The target is a bacterial glutamine amidotransferase domain-containing protein.

Target sequence: MIVIIDNYDSFTYNLYQYIGHFYEDLIVLKNDDIKIDNLEFNKVKAFIFSPGPGHPNKSGKMPSLIKKYSSKIPMLGICLGHQALVEYYGGSIISASEICHGKVHEIEHYSNSFIFSGVKKHFKATRYHSLIACKKTFPDCLEITASTKINNEIMAIKHKHQMICGLQFHPESIETEHGLTMIKNFINEVI

Starting binder sequence: QHLSDEDIERVVSIFREAGDDDLAEVARQRLEIFSVELDEATARRFLAQLLDNAEAALRVARQ

This is the structural model for those sequences.
Amino acid sequence: MIVIIDNYDSFTYNLYQYIGHFYEDLIVLKNDDIKIDNLEFNKVKAFIFSPGPGHPNKSGKMPSLIKKYSSKIPMLGICLGHQALVEYYGGSIISASEICHGKVHEIEHYSNSFIFSGVKKHFKATRYHSLIACKKTFPDCLEITASTKINNEIMAIKHKHQMICGLQFHPESIETEHGLTMIKNFINEVI
Amino acid sequence: QHLSDEDIERVVSIFREAGDDDLAEVARQRLEIFSVELDEATARRFLAQLLDNAEAALRVARQ
């Protein structure tokens, strides 16, 4: 099964629908749901961490799931989930240069991640965040896989050795180009 | 404001019917921000997406 950890995001079921195009055995659990503790983790093919409000260190059981299973179970983090992954691996999460409340910006990917297979090198994506990963403290075990065109703010990451991907932008947004393709690429890699 | 109170309440009421009052309030705040900060066409596309999201949440809740 694939487990979506919902960080109380208004778009979680759009993400559910996008993943559901490619994989049926899919459940959604709130980040504080006690059912997380009863998961058969050997049957979990991936965790998908949703967007959400606030700082990633105040997101229920998400940080402990990352700590326990990031070396064992594939993970995709989106917005807040991306930030939680970066923070776990030792990166700092700082204020973004601009607060984005549904703004659409041009992203450049570096063709160094499978998640961007079949995605145009430059594409528009929706951003909903006030926090971003700091370049100065970016962890050596992670790679930057996409950035904003205009000011090179980090928009995507991968781990060098583990099946971990993060997207700061929203692939589930109707205004994000190739969003369904990026979701497909992740799902096909982990199923 | 590009979105009416009626537009916003439509989304909010579906999340409440799905039994998710917390998400209903998150959606309200989000739509209020979109209504002010985005151009009308973009705000209305996000309204449509949130309606679709809320309906999906309700279908799952009725499982």
């Amino acid at each position: 099964m694939i487990v979506i950890i919902d960080n109380y995001d208004s778009f979680t079921y759009n993400l559910y629908q996008y993943i559901g195009h490619f994989y049926e055995d899919l459940i959604v659990l709130k980040n504080d749901d006690i059912k997380i503790d009863n998961l058969e983790f050997n049957k979990v093919k991936a965790f998908i961490f949703s967007p959400g409000p606030g700082h990633p260190n105040k997101s229920g059981k998400m940080p402990s799931l990352i700590k326990k299973y990031s070396s064992k179970i594939p993970m995709l983090g989106i917005c807040l989930g991306h930030q939680a992954l970066v923070e776990y691996y030792g990166g700092s999460i700082i204020s973004a240069s601009e607060i984005c409340h549904g703004k659409v910006h041009e992203i450049e990917h570096y063709s160094n991640s499978f998640i961007f297979s079949g995605v145009k090198k430059h594409f528009k994506a929706t951003r909903y965040h006030s926090l971003i990963a700091c370049k100065k403290t970016f962890p050596d075990c992670l790679e930057i896989t996409a950035s904003t065109k205009i000011n090179n703010e980090i928009m995507a990451i991968k781990h060098k050795h583990q099946m971990i991907c993060g997207l700061q932008f929203h692939p589930e947004s109707i205004e994000t180009e190739h969003g369904l393709t990026m979701i497909k690429n992740f799902i096909n890699e982990v199923i | 404001q590009h979105l009416s109170d009626e537009d916003i309440e439509r989304v909010v009421s579906i999340f409440r019917e799905a039994g998710d009052d917390d998400l209903a309030e998150v959606a309200r705040q989000r739509l209020e921000i979109f209504s002010v900060e985005l151009d009308e066409a973009t705000a209305r596309r996000f309204l449509a997406q949130l309606l679709d999201n809320a309906e999906a949440a309700l279908r799952v809740a009725r499982q």

All structures and binding outcomes here are computed, and none has been checked by experiment.

With Q to V at position 49 in place, the binder is predicted to underperform the reference, the best design so far and at this point the starting sequence. In helix 3, Q49 lies against the target's F11, N14, S173 and I174 and hydrogen bonds to the backbone of E172 and I174. Valine is shorter and has no polar tip, which may explain why no reliable bound structure emerges.

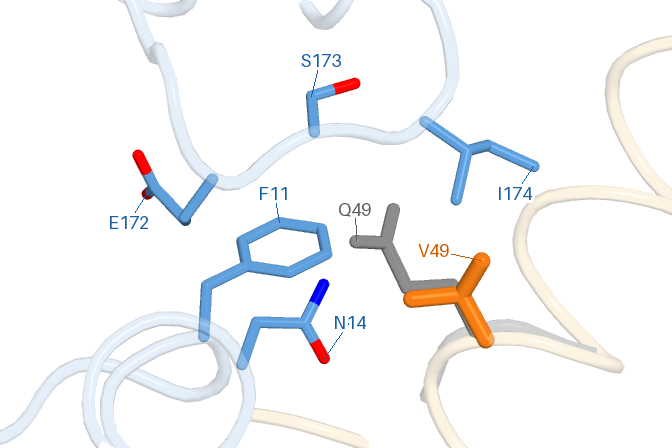
Q to V at position 49 near target F11, N14 and E172 to I174, with the old side chain gray, the new one orange and target residues blue. Throughout, dashed lines are the polar contacts of just the one model drawn; the description keeps to bonds found in a majority of the models.

If we introduce A to L at position 27, we can expect looser binding. This helix 2 alanine only grazes the target's S10, and the leucine design cannot be placed on the target with confidence. There may be too little room for a larger side chain.

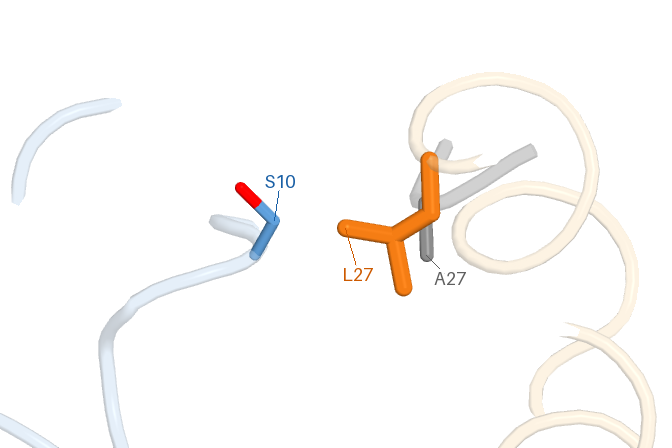
A to L at position 27, beside target S10.

Should N to W at position 53 be made, recognition of the target is predicted to deteriorate. N53, in helix 3, hydrogen bonds to the target backbone at S10, Y13 and N14. Tryptophan yields no dependable model of the complex, plausibly because its large ring cannot fit so close to the target's main chain.

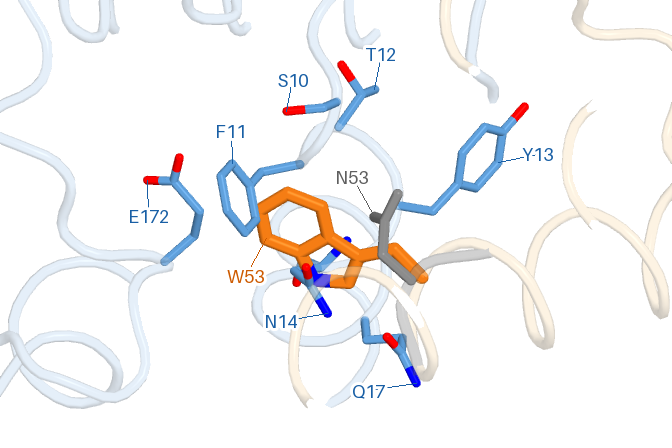
N to W at position 53, laid onto the earlier design's pose, near target S10 to N14, Q17 and E172.

The N to S mutation at position 53 greatly enhances predicted affinity. Serine keeps the hydrogen bond to the target's S10 backbone and the contact with Y13, giving up asparagine's other interactions. Binder F15, L23 and F46 gain contacts with target S10, Y13 and F11 respectively, although binder D52 loses its bond to target Q17. Together with the tryptophan result, this suggests a tight site where a small polar residue lets the surrounding surfaces settle together. This design becomes the reference.

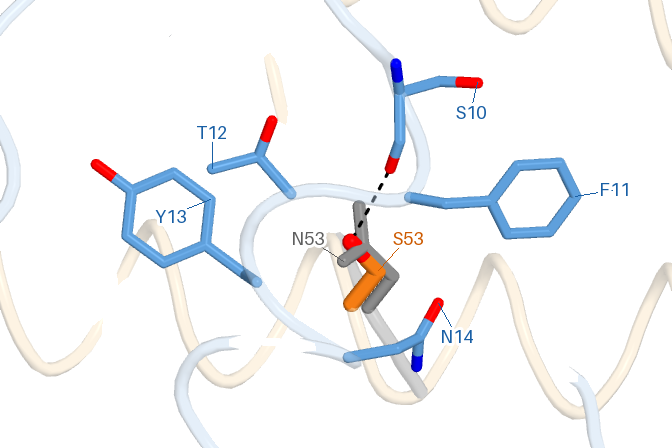
N to S at position 53, with target S10 to N14.

Carrying L to E at position 23, the binder is predicted to bind worse than the reference. L23, in helix 2, rests against the target's Y8, D9 and Y13. Glutamate retains Y8 and forms a salt bridge with target K30, but loses D9 and Y13 and brings a negative charge near target D6. The new ion pair apparently cannot repay the lost packing and the repulsion.

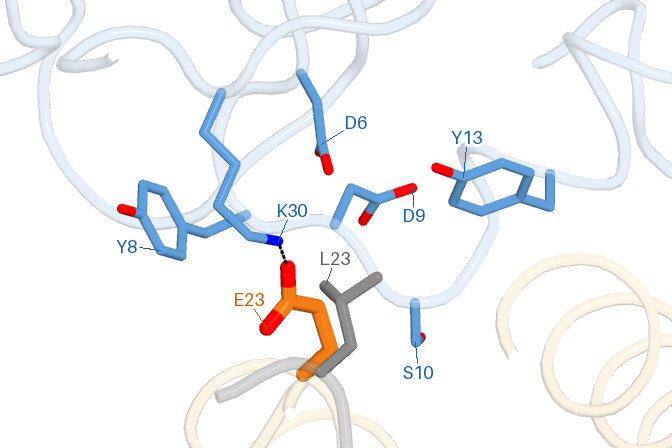
L to E at position 23, with target D6, Y8, D9, Y13 and K30.

With F to Y at position 46 in place, the binder is predicted to outperform the reference. In helix 3, the phenylalanine touches the target's F11, T126 and E175. Tyrosine leaves F11, fits against G102, I174 and E175, and hydrogen bonds to T126 and the G102 backbone. The added hydroxyl probably helps because it finds polar partners while the ring still packs. The reference now carries S53 and Y46.

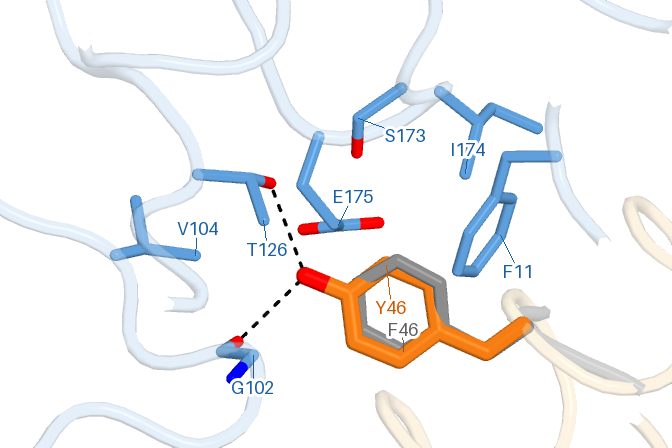
F to Y at position 46, with target F11, G102, T126, I174 and E175.

If we introduce R to K at position 45, we can expect steady binding. Both side chains form a salt bridge from helix 3 to the target's E175, though lysine makes less surface contact with it. Either positive residue seems to serve, and the reference keeps arginine.

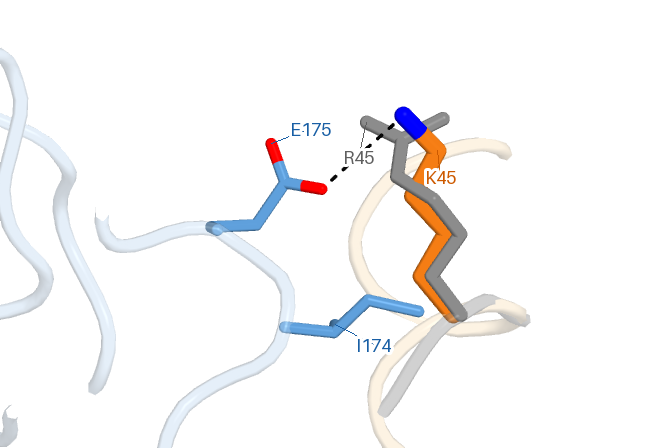
R to K at position 45, beside target I174 and E175.

Should V to M at position 60 be made, recognition is predicted to deteriorate. Near the end of helix 3, V60 sits against the target's Y13 and Y16. Methionine keeps both and also reaches target V28, so the contacts do not explain the loss. Touching more of the target does not guarantee a better design.

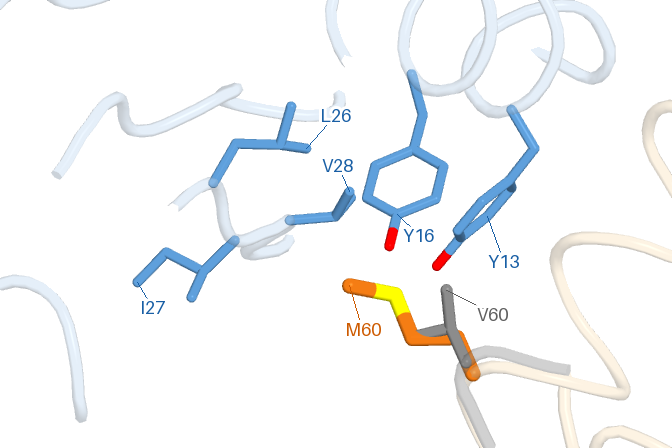
V to M at position 60, with target Y13, Y16 and V28.

The D to W mutation at position 20 sharply reduces predicted affinity. D20, in a binder loop, forms a salt bridge with the target's K30 despite lying near the negative D6. Tryptophan leans on target Y13 and K30 but cannot pair charges, and binder D22 and L23 lose their contacts with target Y8 and Y13. The ring probably disturbs its neighbours as well as removing the salt bridge.

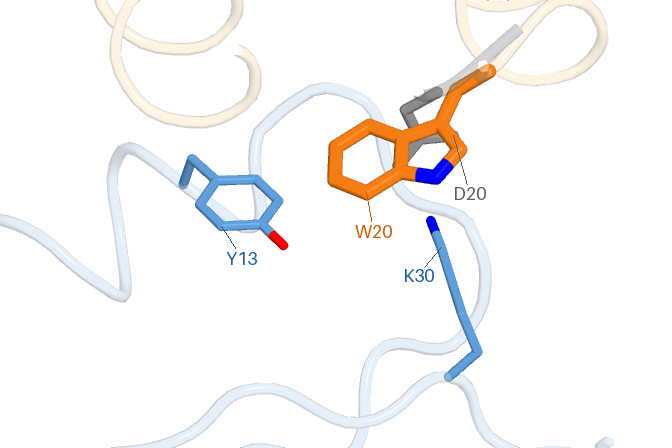
D to W at position 20, beside target Y13 and K30.

Carrying Q to E at position 49, the binder is predicted to bind worse than the reference. Glutamate has nearly the shape of glutamine and keeps much of its packing, yet loses the hydrogen bond to the target's E172 backbone. Its side chain cannot donate a hydrogen bond, and it adds negative charge near target E172 and E175. As with valine, the missing amide is the likely cost.

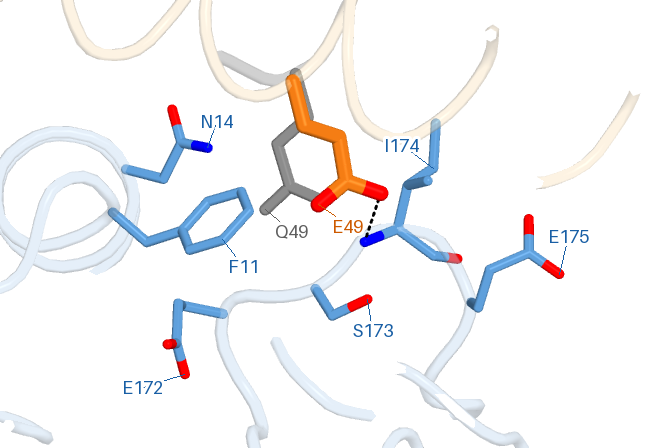
Q to E at position 49, with target F11, N14 and E172 to E175.

With R to L at position 59 in place, the binder is predicted to underperform the reference by a wide margin. R59, in helix 3, only brushes the target's Q17, and leucine makes no lasting contact. Farther away, binder E37 loses its hydrogen bond to target H101, while Y46 and Q49 lose packing with target G102 and I174. The local contacts do not account for so large a drop, which may reflect a shift of the whole binder.

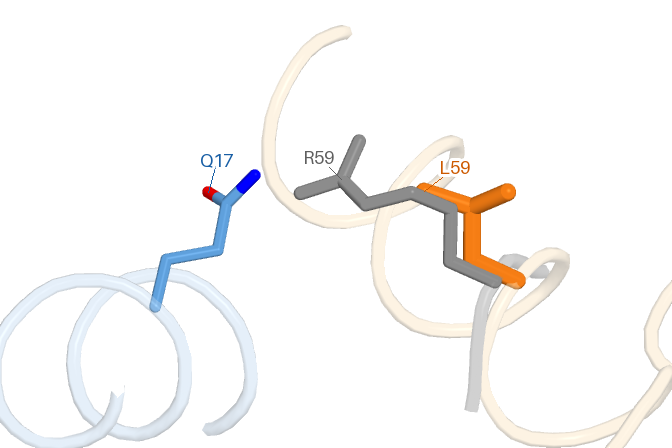
R to L at position 59, beside target Q17.

If we introduce L to K at position 50, we can expect much looser binding. L50, in helix 3, covers the target's S10 and F11. Lysine still touches both and adds a hydrogen bond to S10, but binder R30 loses its own bond to S10 and its contact with F11. A charge is probably costly on this greasy surface, particularly with the positive R30 nearby.

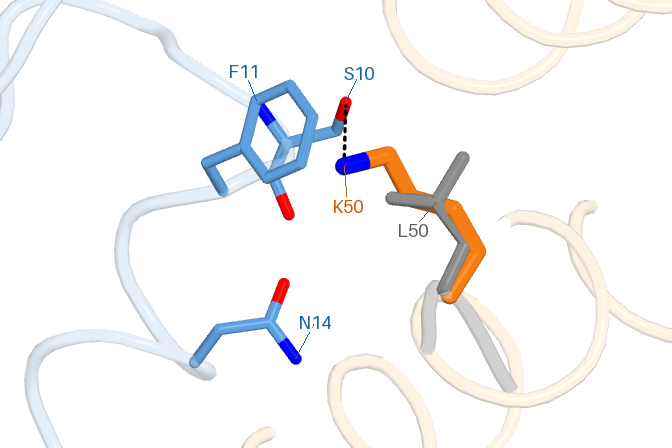
L to K at position 50, with target S10, F11 and N14.

Should L to Y at position 38 be made, recognition is predicted to deteriorate sharply. This loop leucine lightly touches the target's H101 and G102. Tyrosine gains a hydrogen bond to the G102 backbone, while binder E37 loses its bond to H101. The ring may crowd a site already used by binder Y46, though the exchange of bonds alone hardly explains the size of the loss.

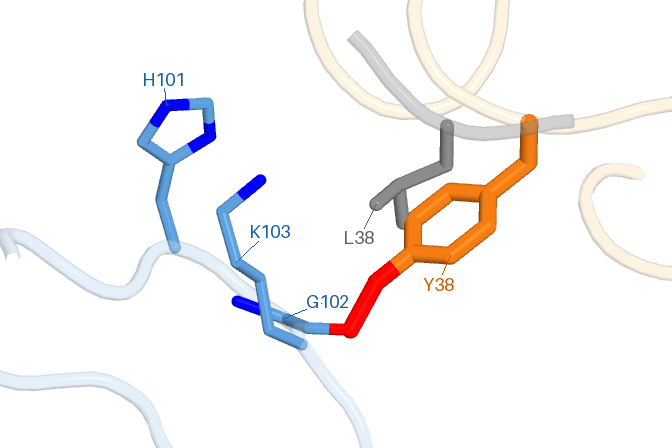
L to Y at position 38, beside target H101, G102 and K103.

The D to H mutation at position 52 reduces predicted affinity. In the reference, this helix 3 aspartate makes only glancing contact with the target's N14 and Q17. With histidine, the binder's backbone here hydrogen bonds to Q17. No contact is evidently lost, so the cause remains unclear.

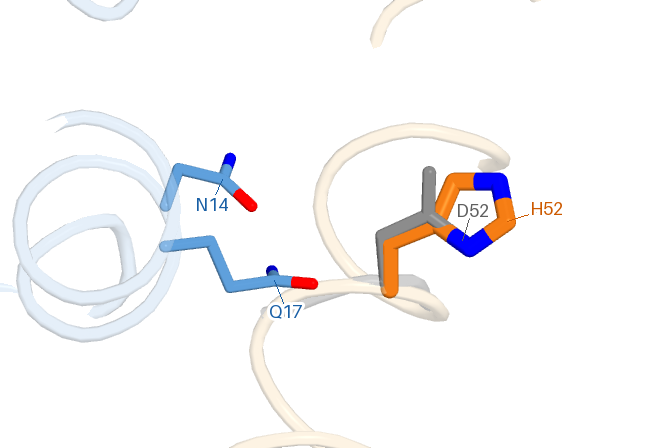
D to H at position 52, beside target N14 and Q17.

Carrying D to S at position 20, the binder is predicted to bind worse than the reference. Serine removes the like charge near the target's D6, but scarcely reaches target K30. Both a small and a large neutral residue have now lost ground here, suggesting that the salt bridge is worth more than the repulsion costs.

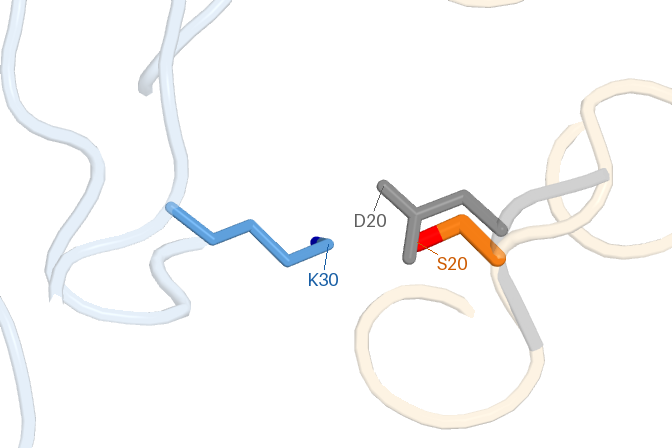
D to S at position 20, beside target K30.

With V to D at position 26 in place, the binder is predicted to outperform the reference. In helix 2, valine makes only slight contact with the target's Y8 and S10. Aspartate sits against S10 and hydrogen bonds to both its side chain and its backbone, while binder L23 and L38 gain contacts with target S10 and G102. These bonds appear to outweigh the like charge of the nearby target D9. D26 joins S53 and Y46 in the reference.

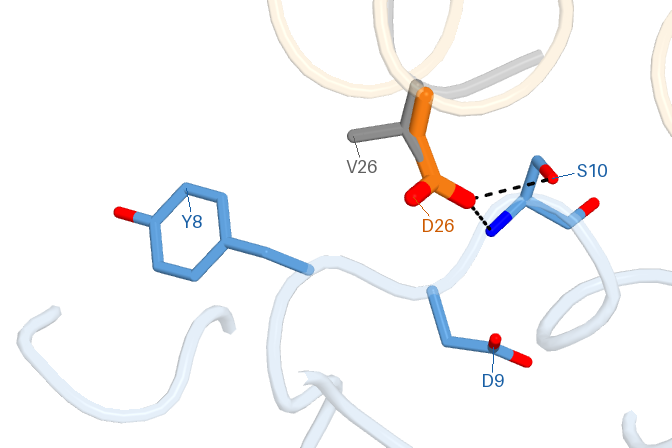
V to D at position 26, with target Y8, D9 and S10.

If we introduce L to R at position 50, we can expect looser binding. Arginine keeps leucine's contact with the target's F11 but loses S10. Binder R30 again loses its bond to S10, and binder F34 and Q49 come away from F11. As with lysine, a long positive side chain seems to unsettle the cluster around this aromatic ring.

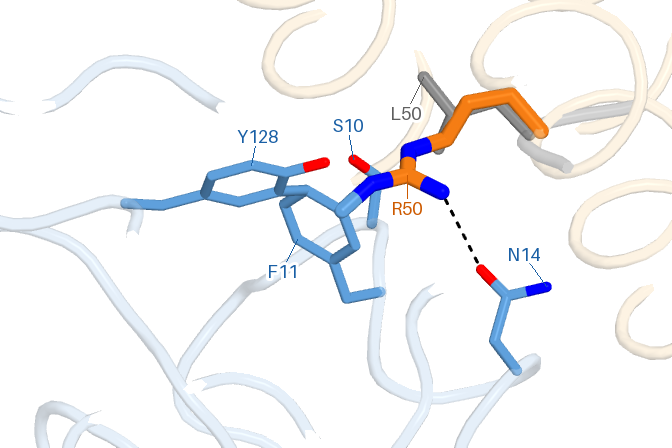
L to R at position 50, with target S10, F11, N14 and Y128.

Should F to V at position 34 be made, recognition is predicted to continue essentially unaltered. F34, in helix 2, contacts the target's F11 and Y128, whereas valine reaches only Y128. Binder E37 and Y46 gain packing with target H101 and T126, which may compensate. The reference keeps phenylalanine.

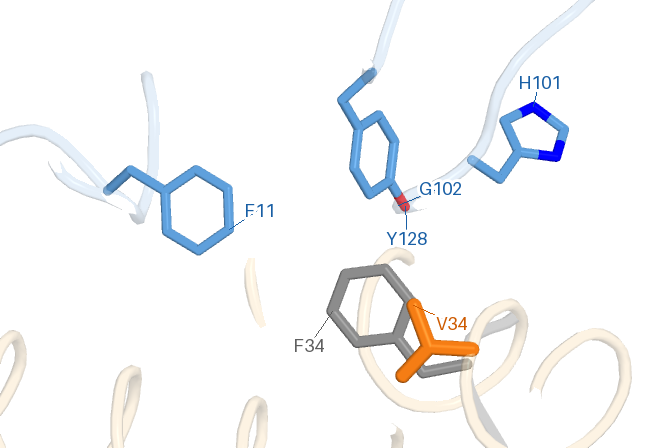
F to V at position 34, with target F11, H101, G102 and Y128.

The best design overall combines N to S at position 53, F to Y at position 46 and V to D at position 26. It is predicted to bind far better than the starting design, with a confidently modelled interface.

Final binder sequence: QHLSDEDIERVVSIFREAGDDDLAEDARQRLEIFSVELDEATARRYLAQLLDSAEAALRVARQ

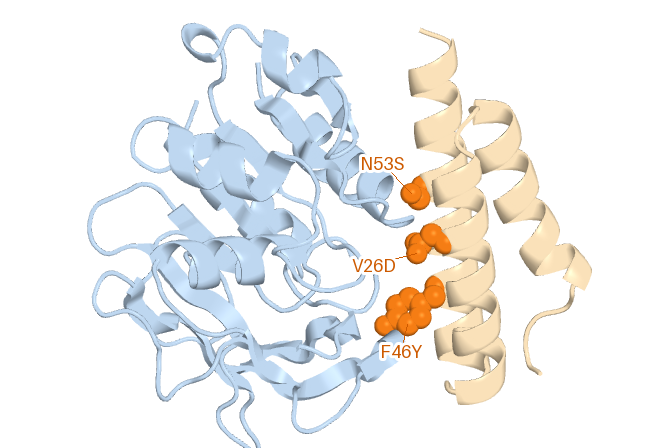
The final complex, with the target pale blue, the binder pale orange and the side chains that differ from the start as orange spheres.

The predictions favor a binder whose helices 2 and 3 combine close packing with hydrogen bonds to the target's backbone. They favor a small serine at position 53 and an aspartate at 26, both bonding to target S10, a tyrosine at 46 for target G102 and T126, and a glutamine at 49 for target E172 and I174. Leucines at 23 and 50 suit the target surface around Y8, F11 and Y13. An aspartate at 20 pairs with target K30, and either arginine or lysine at 45 pairs with target E175. Position 34 tolerates a smaller hydrophobic residue.

The predictions disfavor added bulk at binder positions 27, 38, 53 and 60, negative charge at 23 and 49, positive charge at 50, and neutral replacements at 20. They also favor keeping D52 and R59, although these touch the target only lightly. A new contact is best judged together with what it costs the residues around it.